# An antibody Fv against hydroxymyristoyl-ACP dehydratase

We begin with an antibody Fv that rests on its target mainly through the second CDR loop of VH and the third of VL. The target is hydroxymyristoyl-ACP dehydratase from Rhodanobacteraceae.

Our starting design: VH: EVQLVQSGAEVKKPGSSVKVSCKASGYTFSDSAISWVRQAPGQGLEWMGVIYLLVYFTNYAQKFQGRVTITADESTSTAYMELSSLRSEDTAVYYCARLSTRTYLSLDYWGQGTLVTVSS VL: NFMLTQPHSVSESPGKTVTISCTRSSGSIGGNYVQWYQQRPGSAPTTVIYEWNKRPSGVPDRFSGSIDSSSNSASLTISGLKTEDEADYYCQSGNYLFNIAVFGGGTKLTVL

And its target: MNPVHAFTIDAGHPAFAGHFPGHPIAPGVLLLQHVADALRAVAGERMTGVPEAKFIQPLLPGESASVTLAGGEGRWKFTVARGSDVLVRGSVTGSAA

Folding the sequences together gives this model.
Amino acid sequence: MNPVHAFTIDAGHPAFAGHFPGHPIAPGVLLLQHVADALRAVAGERMTGVPEAKFIQPLLPGESASVTLAGGEGRWKFTVARGSDVLVRGSVTGSAA
Amino acid sequence: EVQLVQSGAEVKKPGSSVKVSCKASGYTFSDSAISWVRQAPGQGLEWMGVIYLLVYFTNYAQKFQGRVTITADESTSTAYMELSSLRSEDTAVYYCARLSTRTYLSLDYWGQGTLVTVSS
Amino acid sequence: NFMLTQPHSVSESPGKTVTISCTRSSGSIGGNYVQWYQQRPGSAPTTVIYEWNKRPSGVPDRFSGSIDSSSNSASLTISGLKTEDEADYYCQSGNYLFNIAVFGGGTKLTVL
């Protein structure tokens, strides 16, 4: 089972104004928050840690991405992708919400 | 007022480990990110790693990967840095510093520093 | 990976102006914010410039920051030098996508 959680970061999101003038990109921390949201939405778990995260490519304002989760019972691998382009991959831990 | 108060100086033998604490006050600890930076005697600042409490993520400078562990205890608003397999060249002042909660790009408040001396 | 290169030392007389450079080896200086920290002997660093050219509350306006895309560098400029400005100065930048912070090697400012 490979649950998918789609998201878009609105071009007006405050993080873009601070990251950076003339070169707006989503901060890597914001992408990890969406992984946490995905874990809650698809598995009912609260994210409790990120043992590994590799940031590969940026997400730009208005672009859509998806979180794919694999695993279960508090141990999950994740991929954040824009279509076929991997933006972030890694693993997270969770617990029942 | 934001404050970061670190544990006291330590003297360690080569091959051992040290764990330095950094107690935060004056702001919401869970919204923060804490970096660790060291400075050997007469040398410049050297970034060691960071913990982002909002997303439970840590990242380390490649030089320290495998030897450094950065953790936090939200119930006590305290961050920790543990450096293992100590050598004499690890003698330094170790600082914790908070990343700005607005951007997470600047170190806006610094602890007082903890001298760790590694000697036989 | 990238490096930030600063001069090892600079000196200037009280009342004069000094500029400390910080050159980025790869990636654009304008694509990632630059901070400047002052460190007096025996003390922790404090921020004098953040986000290329902004001053924290309490930092006098004789401290200013700038960037120059053609040389791929940032500069800290201190006008009206005072003896209390004698300190080590570090630039810092990073790649927030990878959550990495890099410091320059530091510049010792002597006020003669």

Numbering runs sequentially along each chain. Binder residues carry VH or VL, and all others belong to the target.

In CDR-H2, VH Val55 and VH Phe57 lie against a largely hydrophobic surface around Leu32. CDR-L3 reaches Pro27, Phe55 and Pro58, while VL Tyr33 and VL Trp52 meet a target loop at Pro21. Every structure and outcome here comes from computational prediction rather than measurement, so real binding may differ. We compare each mutant with the best so far, our working design.

## Mutant 1

We change VH valine 55 to lysine, VH tyrosine 56 to valine and VL leucine 97 to tryptophan. The original valine touches Leu32, Gln33 and Met47; the tyrosine, Thr48 through Val50; the leucine, Phe55, Gln57 and Pro58.

The predicted complex is looser than the working design's, which we keep. No reliable pose emerges. Placing a charge on a hydrophobic patch may be costly, but we cannot separate the mutations.

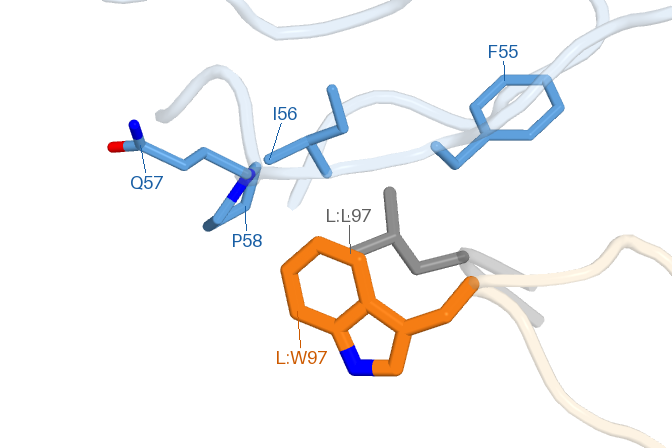
VL leucine 97 to tryptophan beside Phe55 and Pro58, with the old side chain gray, the new one orange and target residues blue. Throughout, dashed lines are the polar contacts of just the one model drawn; the text follows the consensus of the predictions, so the two can differ.

## Mutant 2

Now take VH tyrosine 56 to glycine, VL glycine 31 to tyrosine and VL leucine 97 to isoleucine. The tyrosine and leucine sit as just described, and the glycine grazes Phe20.

Predicted binding deteriorates versus the working design. The placement is uncertain, though losing the ring against Thr48 and Gly49 could contribute.

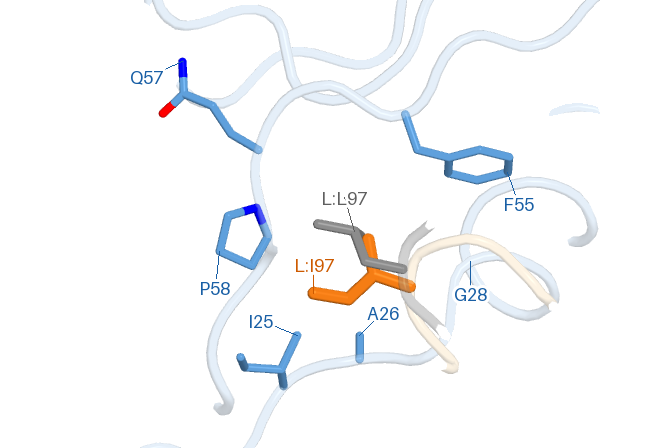
VL leucine 97 to isoleucine near Phe55, Gln57 and Pro58.

## Mutant 3

This mutant combines VH valine 55 to tyrosine, VL asparagine 32 to arginine and VL phenylalanine 98 to isoleucine. The valine occupies the Leu32 patch, the asparagine brushes Phe20, and the phenylalanine rests on Phe55.

These mutations yield a binder expected to grip less firmly than the working design. Without a dependable pose, contacts cannot tell us why.

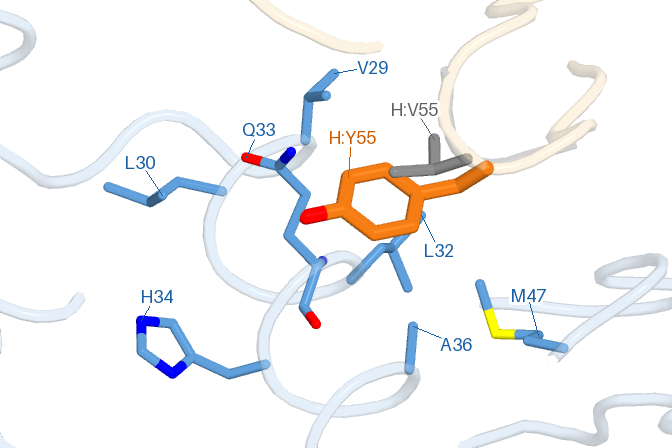
VH valine 55 to tyrosine, overlaid on the working design's pose near Leu32, Gln33 and Met47.

## Mutant 4

In CDR-L3, we change VL tyrosine 96 to methionine. The tyrosine lies against His19, Phe20, Ile25, Ala26 and Pro27.

When we examine predicted binding, the result is a large gain, and this becomes the working design. Methionine keeps Ile25 and Pro27 and adds a backbone hydrogen bond with Gly28. The pose shifts: CDR-H3 lets go of His19 and Phe20, while CDR-L1 gains hydrogen bonds to Ala15 and His23. Perhaps the bulky ring prevented this seating, despite its broad contact.

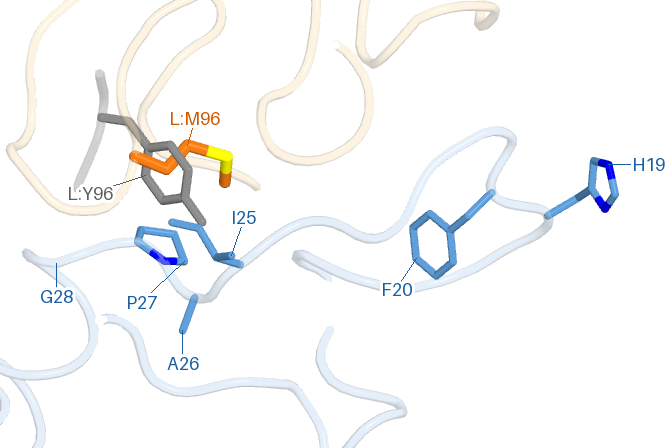
VL tyrosine 96 to methionine with Ile25, Pro27 and Gly28.

## Mutant 5

Next is VL lysine 54 to arginine, in CDR-L2, where the lysine only just reaches Ala17.

The modelled complex is likely no different in strength, so lysine stays. Arginine finds no lasting contact, as we might expect at the rim of an interface.

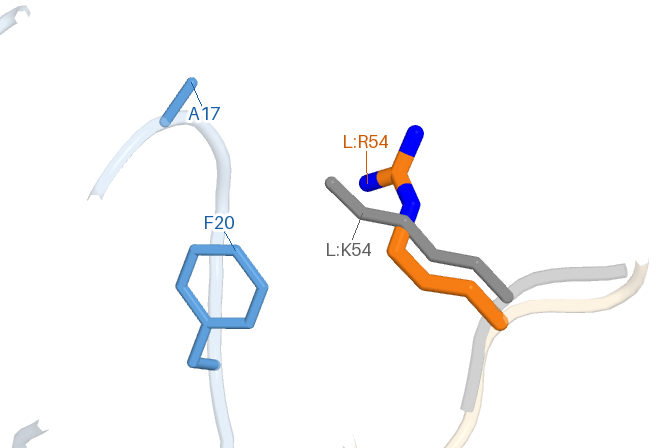
VL lysine 54 to arginine near Ala17 and Phe20.

## Mutant 6

In the same loop, we change VL tryptophan 52 to asparagine. The tryptophan covers Phe20, Pro21, Gly22 and Pro24.

Predicted binding holds steady, and we keep the working design. Asparagine has no stable partner, and the CDR-L1 bonds to Ala15 and His23 disappear too. These contacts apparently contribute less than their extent suggests.

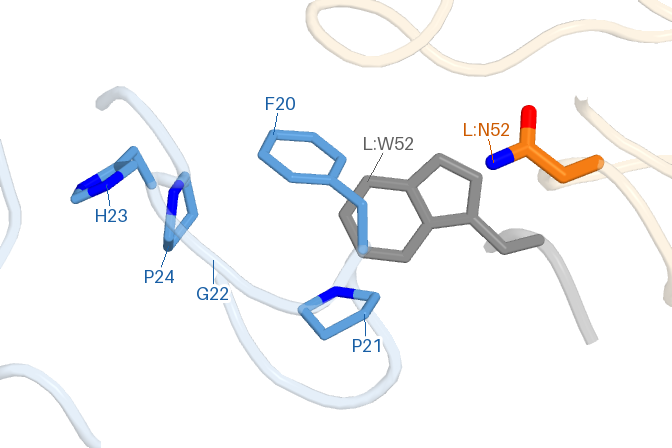
VL tryptophan 52 to asparagine beside Phe20 through Pro24.

## Mutant 7

Here is VH valine 55 to tyrosine alone. The valine still sits against Leu32, Gln33 and Met47.

This yields a binder predicted to grip far less firmly than the working design, with no convincing pose. The likely reason is size: a spot that suits a compact valine may have no room for an aromatic ring.

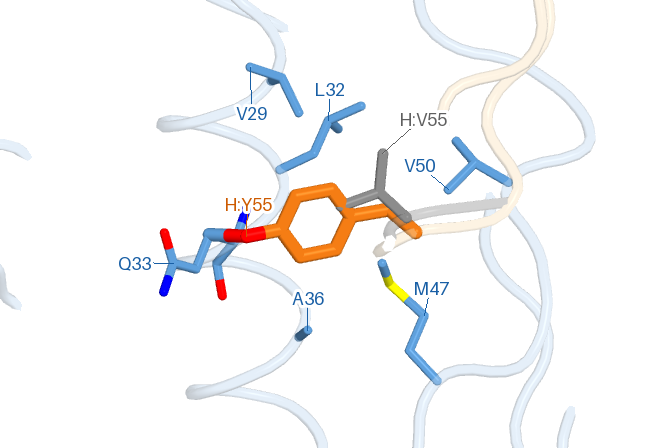
VH valine 55 to tyrosine among Leu32, Gln33 and Met47.

## Mutant 8

We combine VH valine 55 to leucine, VH tyrosine 56 to tryptophan and VL glycine 31 to valine. The VH pair covers Leu32, Gln33 and Met47 through Gly49, and the glycine shares a backbone hydrogen bond with Ile25.

For computed binding, the result is a large loss relative to the working design. No pose is trustworthy. Every mutation adds bulk, so crowding is plausible, though we cannot say where.

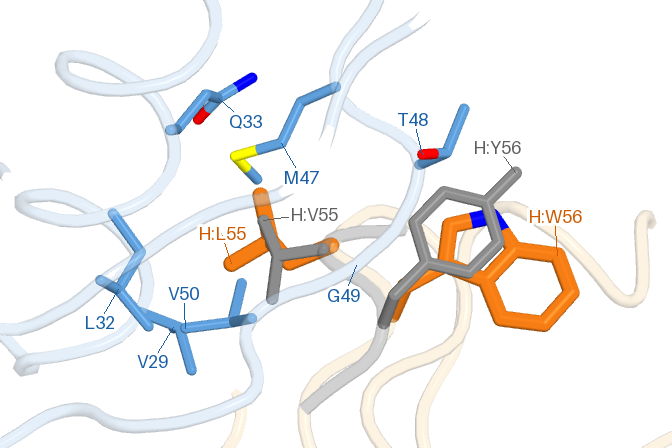
VH valine 55 to leucine and VH tyrosine 56 to tryptophan near Leu32, Met47 and Thr48.

## Mutant 9

In CDR-H3, we try VH arginine 102 to lysine. The arginine leans on Pro14.

The complex is predicted to be about as tight as before, so arginine stays. Lysine makes a backbone hydrogen bond with Ala15 instead, apparently an even trade that preserves the charge.

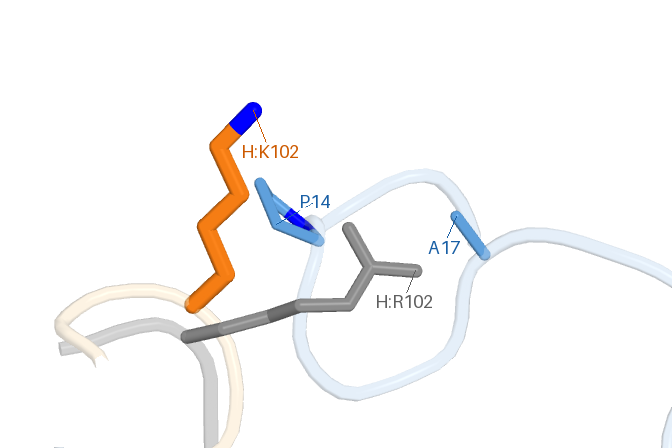
VH arginine 102 to lysine near Pro14 and Ala17.

## Mutant 10

Now we change VH leucine 54 to valine, VH tyrosine 104 to arginine and VL leucine 97 to isoleucine. The old residues touch Gln33, Val29 and the Phe55 patch, respectively.

Predicted binding deteriorates sharply versus the working design, and the binder cannot be placed reliably. Arginine may suit the nonpolar Val29 poorly, or the beta-branched replacements may fit badly.

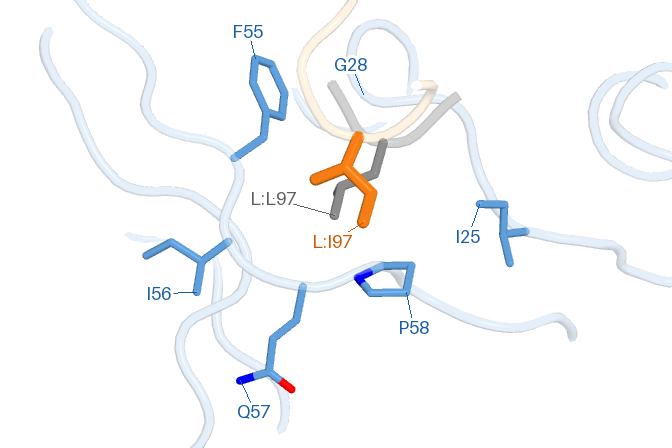
VL leucine 97 to isoleucine with Gly28 and Phe55 through Pro58.

## Mutant 11

Consider VL leucine 97 to phenylalanine. The leucine contacts Phe55, Gln57 and Pro58.

This yields a binder expected to grip more firmly, and it becomes the working design. Phenylalanine retains those contacts and also reaches Gly28, Ile56 and Val88, although VL Asn99 loses touch with Gly28. The flat ring probably fills this largely hydrophobic site more completely.

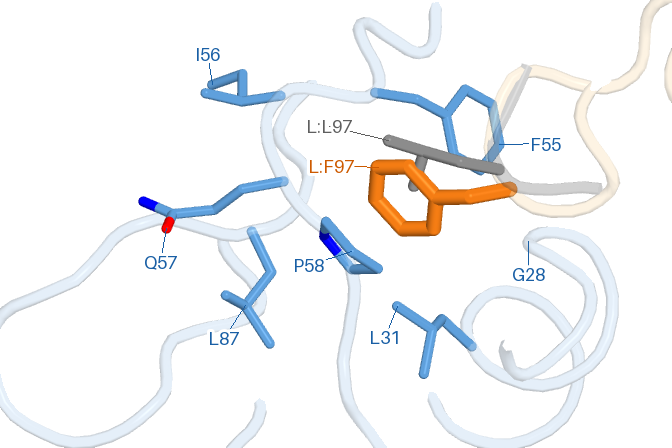
VL leucine 97 to phenylalanine among Gly28, Phe55, Ile56 and Pro58.

## Mutant 12

In CDR-L1, we change VL glycine 31 to tyrosine. The glycine's backbone is hydrogen-bonded to that of Ile25.

Looking at predicted binding, we find parity with the working design and keep glycine. Tyrosine preserves the bond and lays its side chain against Ile25, which seems to add little.

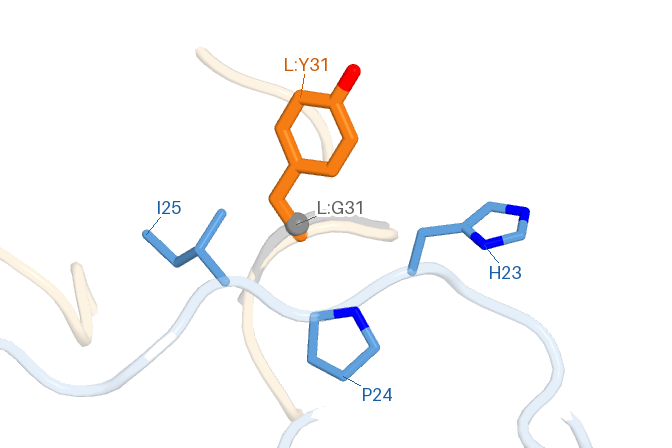
VL glycine 31 to tyrosine beside His23, Pro24 and Ile25.

## Mutant 13

This mutant carries VH leucine 54 to tryptophan, VL asparagine 95 to leucine and VL phenylalanine 97 to leucine. The old leucine touches Gln33, the asparagine skims Ile25, and the phenylalanine fills the Phe55 site.

The modelled complex is looser than the working design's. Tryptophan meets Val29 and hydrogen-bonds to Gln33, but VL Leu95 has no steady partner, and VL Leu97 falls short of Gly28, Ile56 and Val88. Giving up the phenylalanine probably contributes, as mutant 11 suggests.

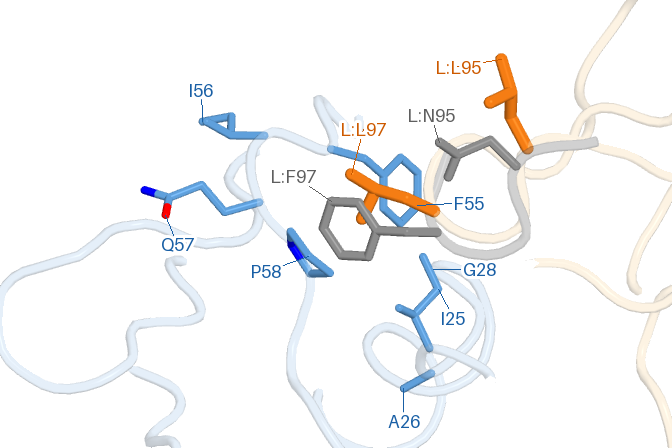
VL phenylalanine 97 to leucine and VL asparagine 95 to leucine near Ile25, Phe55 and Pro58.

## Mutant 14

Next comes VL methionine 96 to serine. Methionine touches Ile25 and Pro27, with its backbone bonded to Gly28.

Computed binding holds steady, so methionine stays. Serine loses Ile25, and CDR-L1 sheds hydrogen bonds, but the Pro27 contact and Gly28 bond survive. So the gain in mutant 4 probably owes more to removing the ring and seating the backbone than to methionine itself.

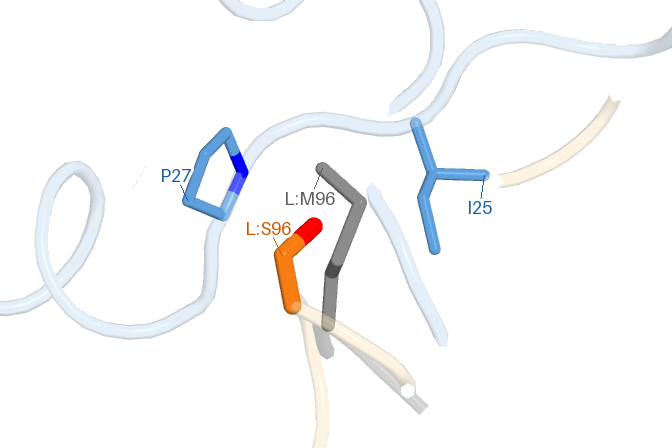
VL methionine 96 to serine with Ile25 and Pro27.

## Mutant 15

We combine VH phenylalanine 57 to tyrosine, VL tyrosine 33 to proline and VL tryptophan 52 to serine. The phenylalanine touches Leu32, Val50, Ala53 and Phe55. Both VL rings lie on the loop from Phe20 to Pro24, and the tyrosine also hydrogen-bonds to Ala15.

These yield a binder predicted to grip more firmly, and all three enter the working design. VH Tyr57 keeps the same neighbours. VL Pro33 now rests on Gly18 and VL Ser52 bonds to that residue's backbone, while CDR-L1 loses its bonds to His23 and Ile25. Smaller side chains may let the target loop settle differently, but no single mutation can take the credit.

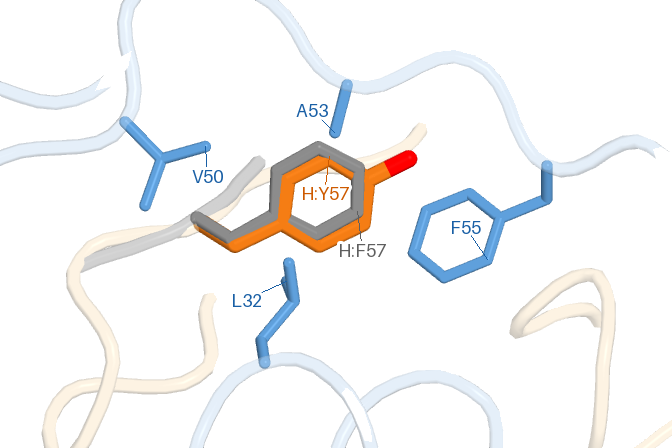
VH phenylalanine 57 to tyrosine among Leu32, Val50, Ala53 and Phe55.

## Mutant 16

Here we change VL serine 28 to threonine, at a CDR-L1 position with no persistent target contact.

For predicted binding, the result is parity with the working design, and serine stays. Threonine does not engage the target either, which likely explains the tie.

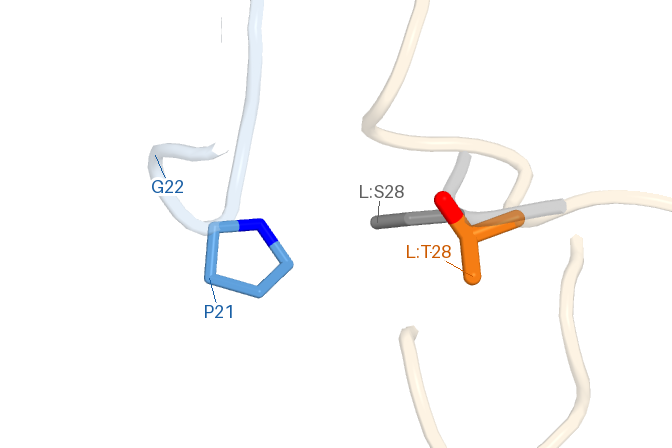
VL serine 28 to threonine, shown with Pro21 and Gly22.

## Mutant 17

Now take VL asparagine 32 to serine, VL asparagine 95 to tyrosine and VL asparagine 99 to aspartate. The first brushes Gly18 and His19, the second grazes Ile25, and the third hydrogen-bonds to the Val29 backbone.

The predicted complex is much looser than the working design's. The serine and tyrosine find no steady contact, and aspartate loses the Val29 bond. VL Met96 also lets go of Pro27 and Gly28, and VH Tyr57 of Ala53. Aspartate lacks asparagine's side-chain hydrogen bond donor, which might unseat CDR-L3, though the other mutations could also be responsible.

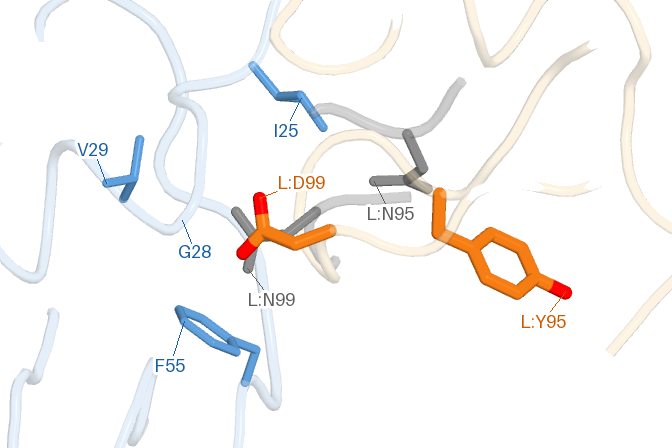
VL asparagine 99 to aspartate and VL asparagine 95 to tyrosine near Ile25, Gly28 and Val29.

## What this target wants

Our best design overall is mutant 15: VH: EVQLVQSGAEVKKPGSSVKVSCKASGYTFSDSAISWVRQAPGQGLEWMGVIYLLVYYTNYAQKFQGRVTITADESTSTAYMELSSLRSEDTAVYYCARLSTRTYLSLDYWGQGTLVTVSS VL: NFMLTQPHSVSESPGKTVTISCTRSSGSIGGNPVQWYQQRPGSAPTTVIYESNKRPSGVPDRFSGSIDSSSNSASLTISGLKTEDEADYYCQSGNMFFNIAVFGGGTKLTVL

It differs from the start at VH Tyr57, VL Pro33, VL Ser52, VL Met96 and VL Phe97. It is predicted to bind far better, with a confidently modelled interface.

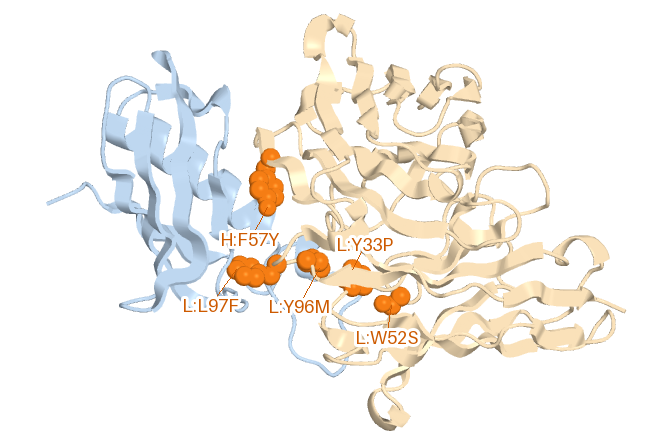
The whole final complex, with the target pale blue, the binder pale orange and side chains that differ from the start as orange spheres.

The predictions favor an interface carried by CDR-L3 and CDR-H2. At VL 96, they prefer methionine or serine to tyrosine, with the backbone bonded to Gly28. At VL 97, they favor phenylalanine, reaching from Phe55 to Val88; tryptophan and isoleucine appear there only in combinations that fare worse. In CDR-H2, they favor a compact valine at VH 55 against Leu32 and Met47. The best design also keeps aromatic rings at VH 56 and VH 57 and the bond from VL Asn99 to Val29, although none is tested alone.

Toward the target loop around Gly18, the predictions are more permissive, accepting small residues at VL 33 and VL 52, and conservative swaps at the rim change little. What they advise against is a tyrosine ring at VH 55 or VL 96 and, more tentatively, new charges beside Val29 and Leu32, or combinations that pull CDR-L3 away from the backbone of Gly28 and Val29.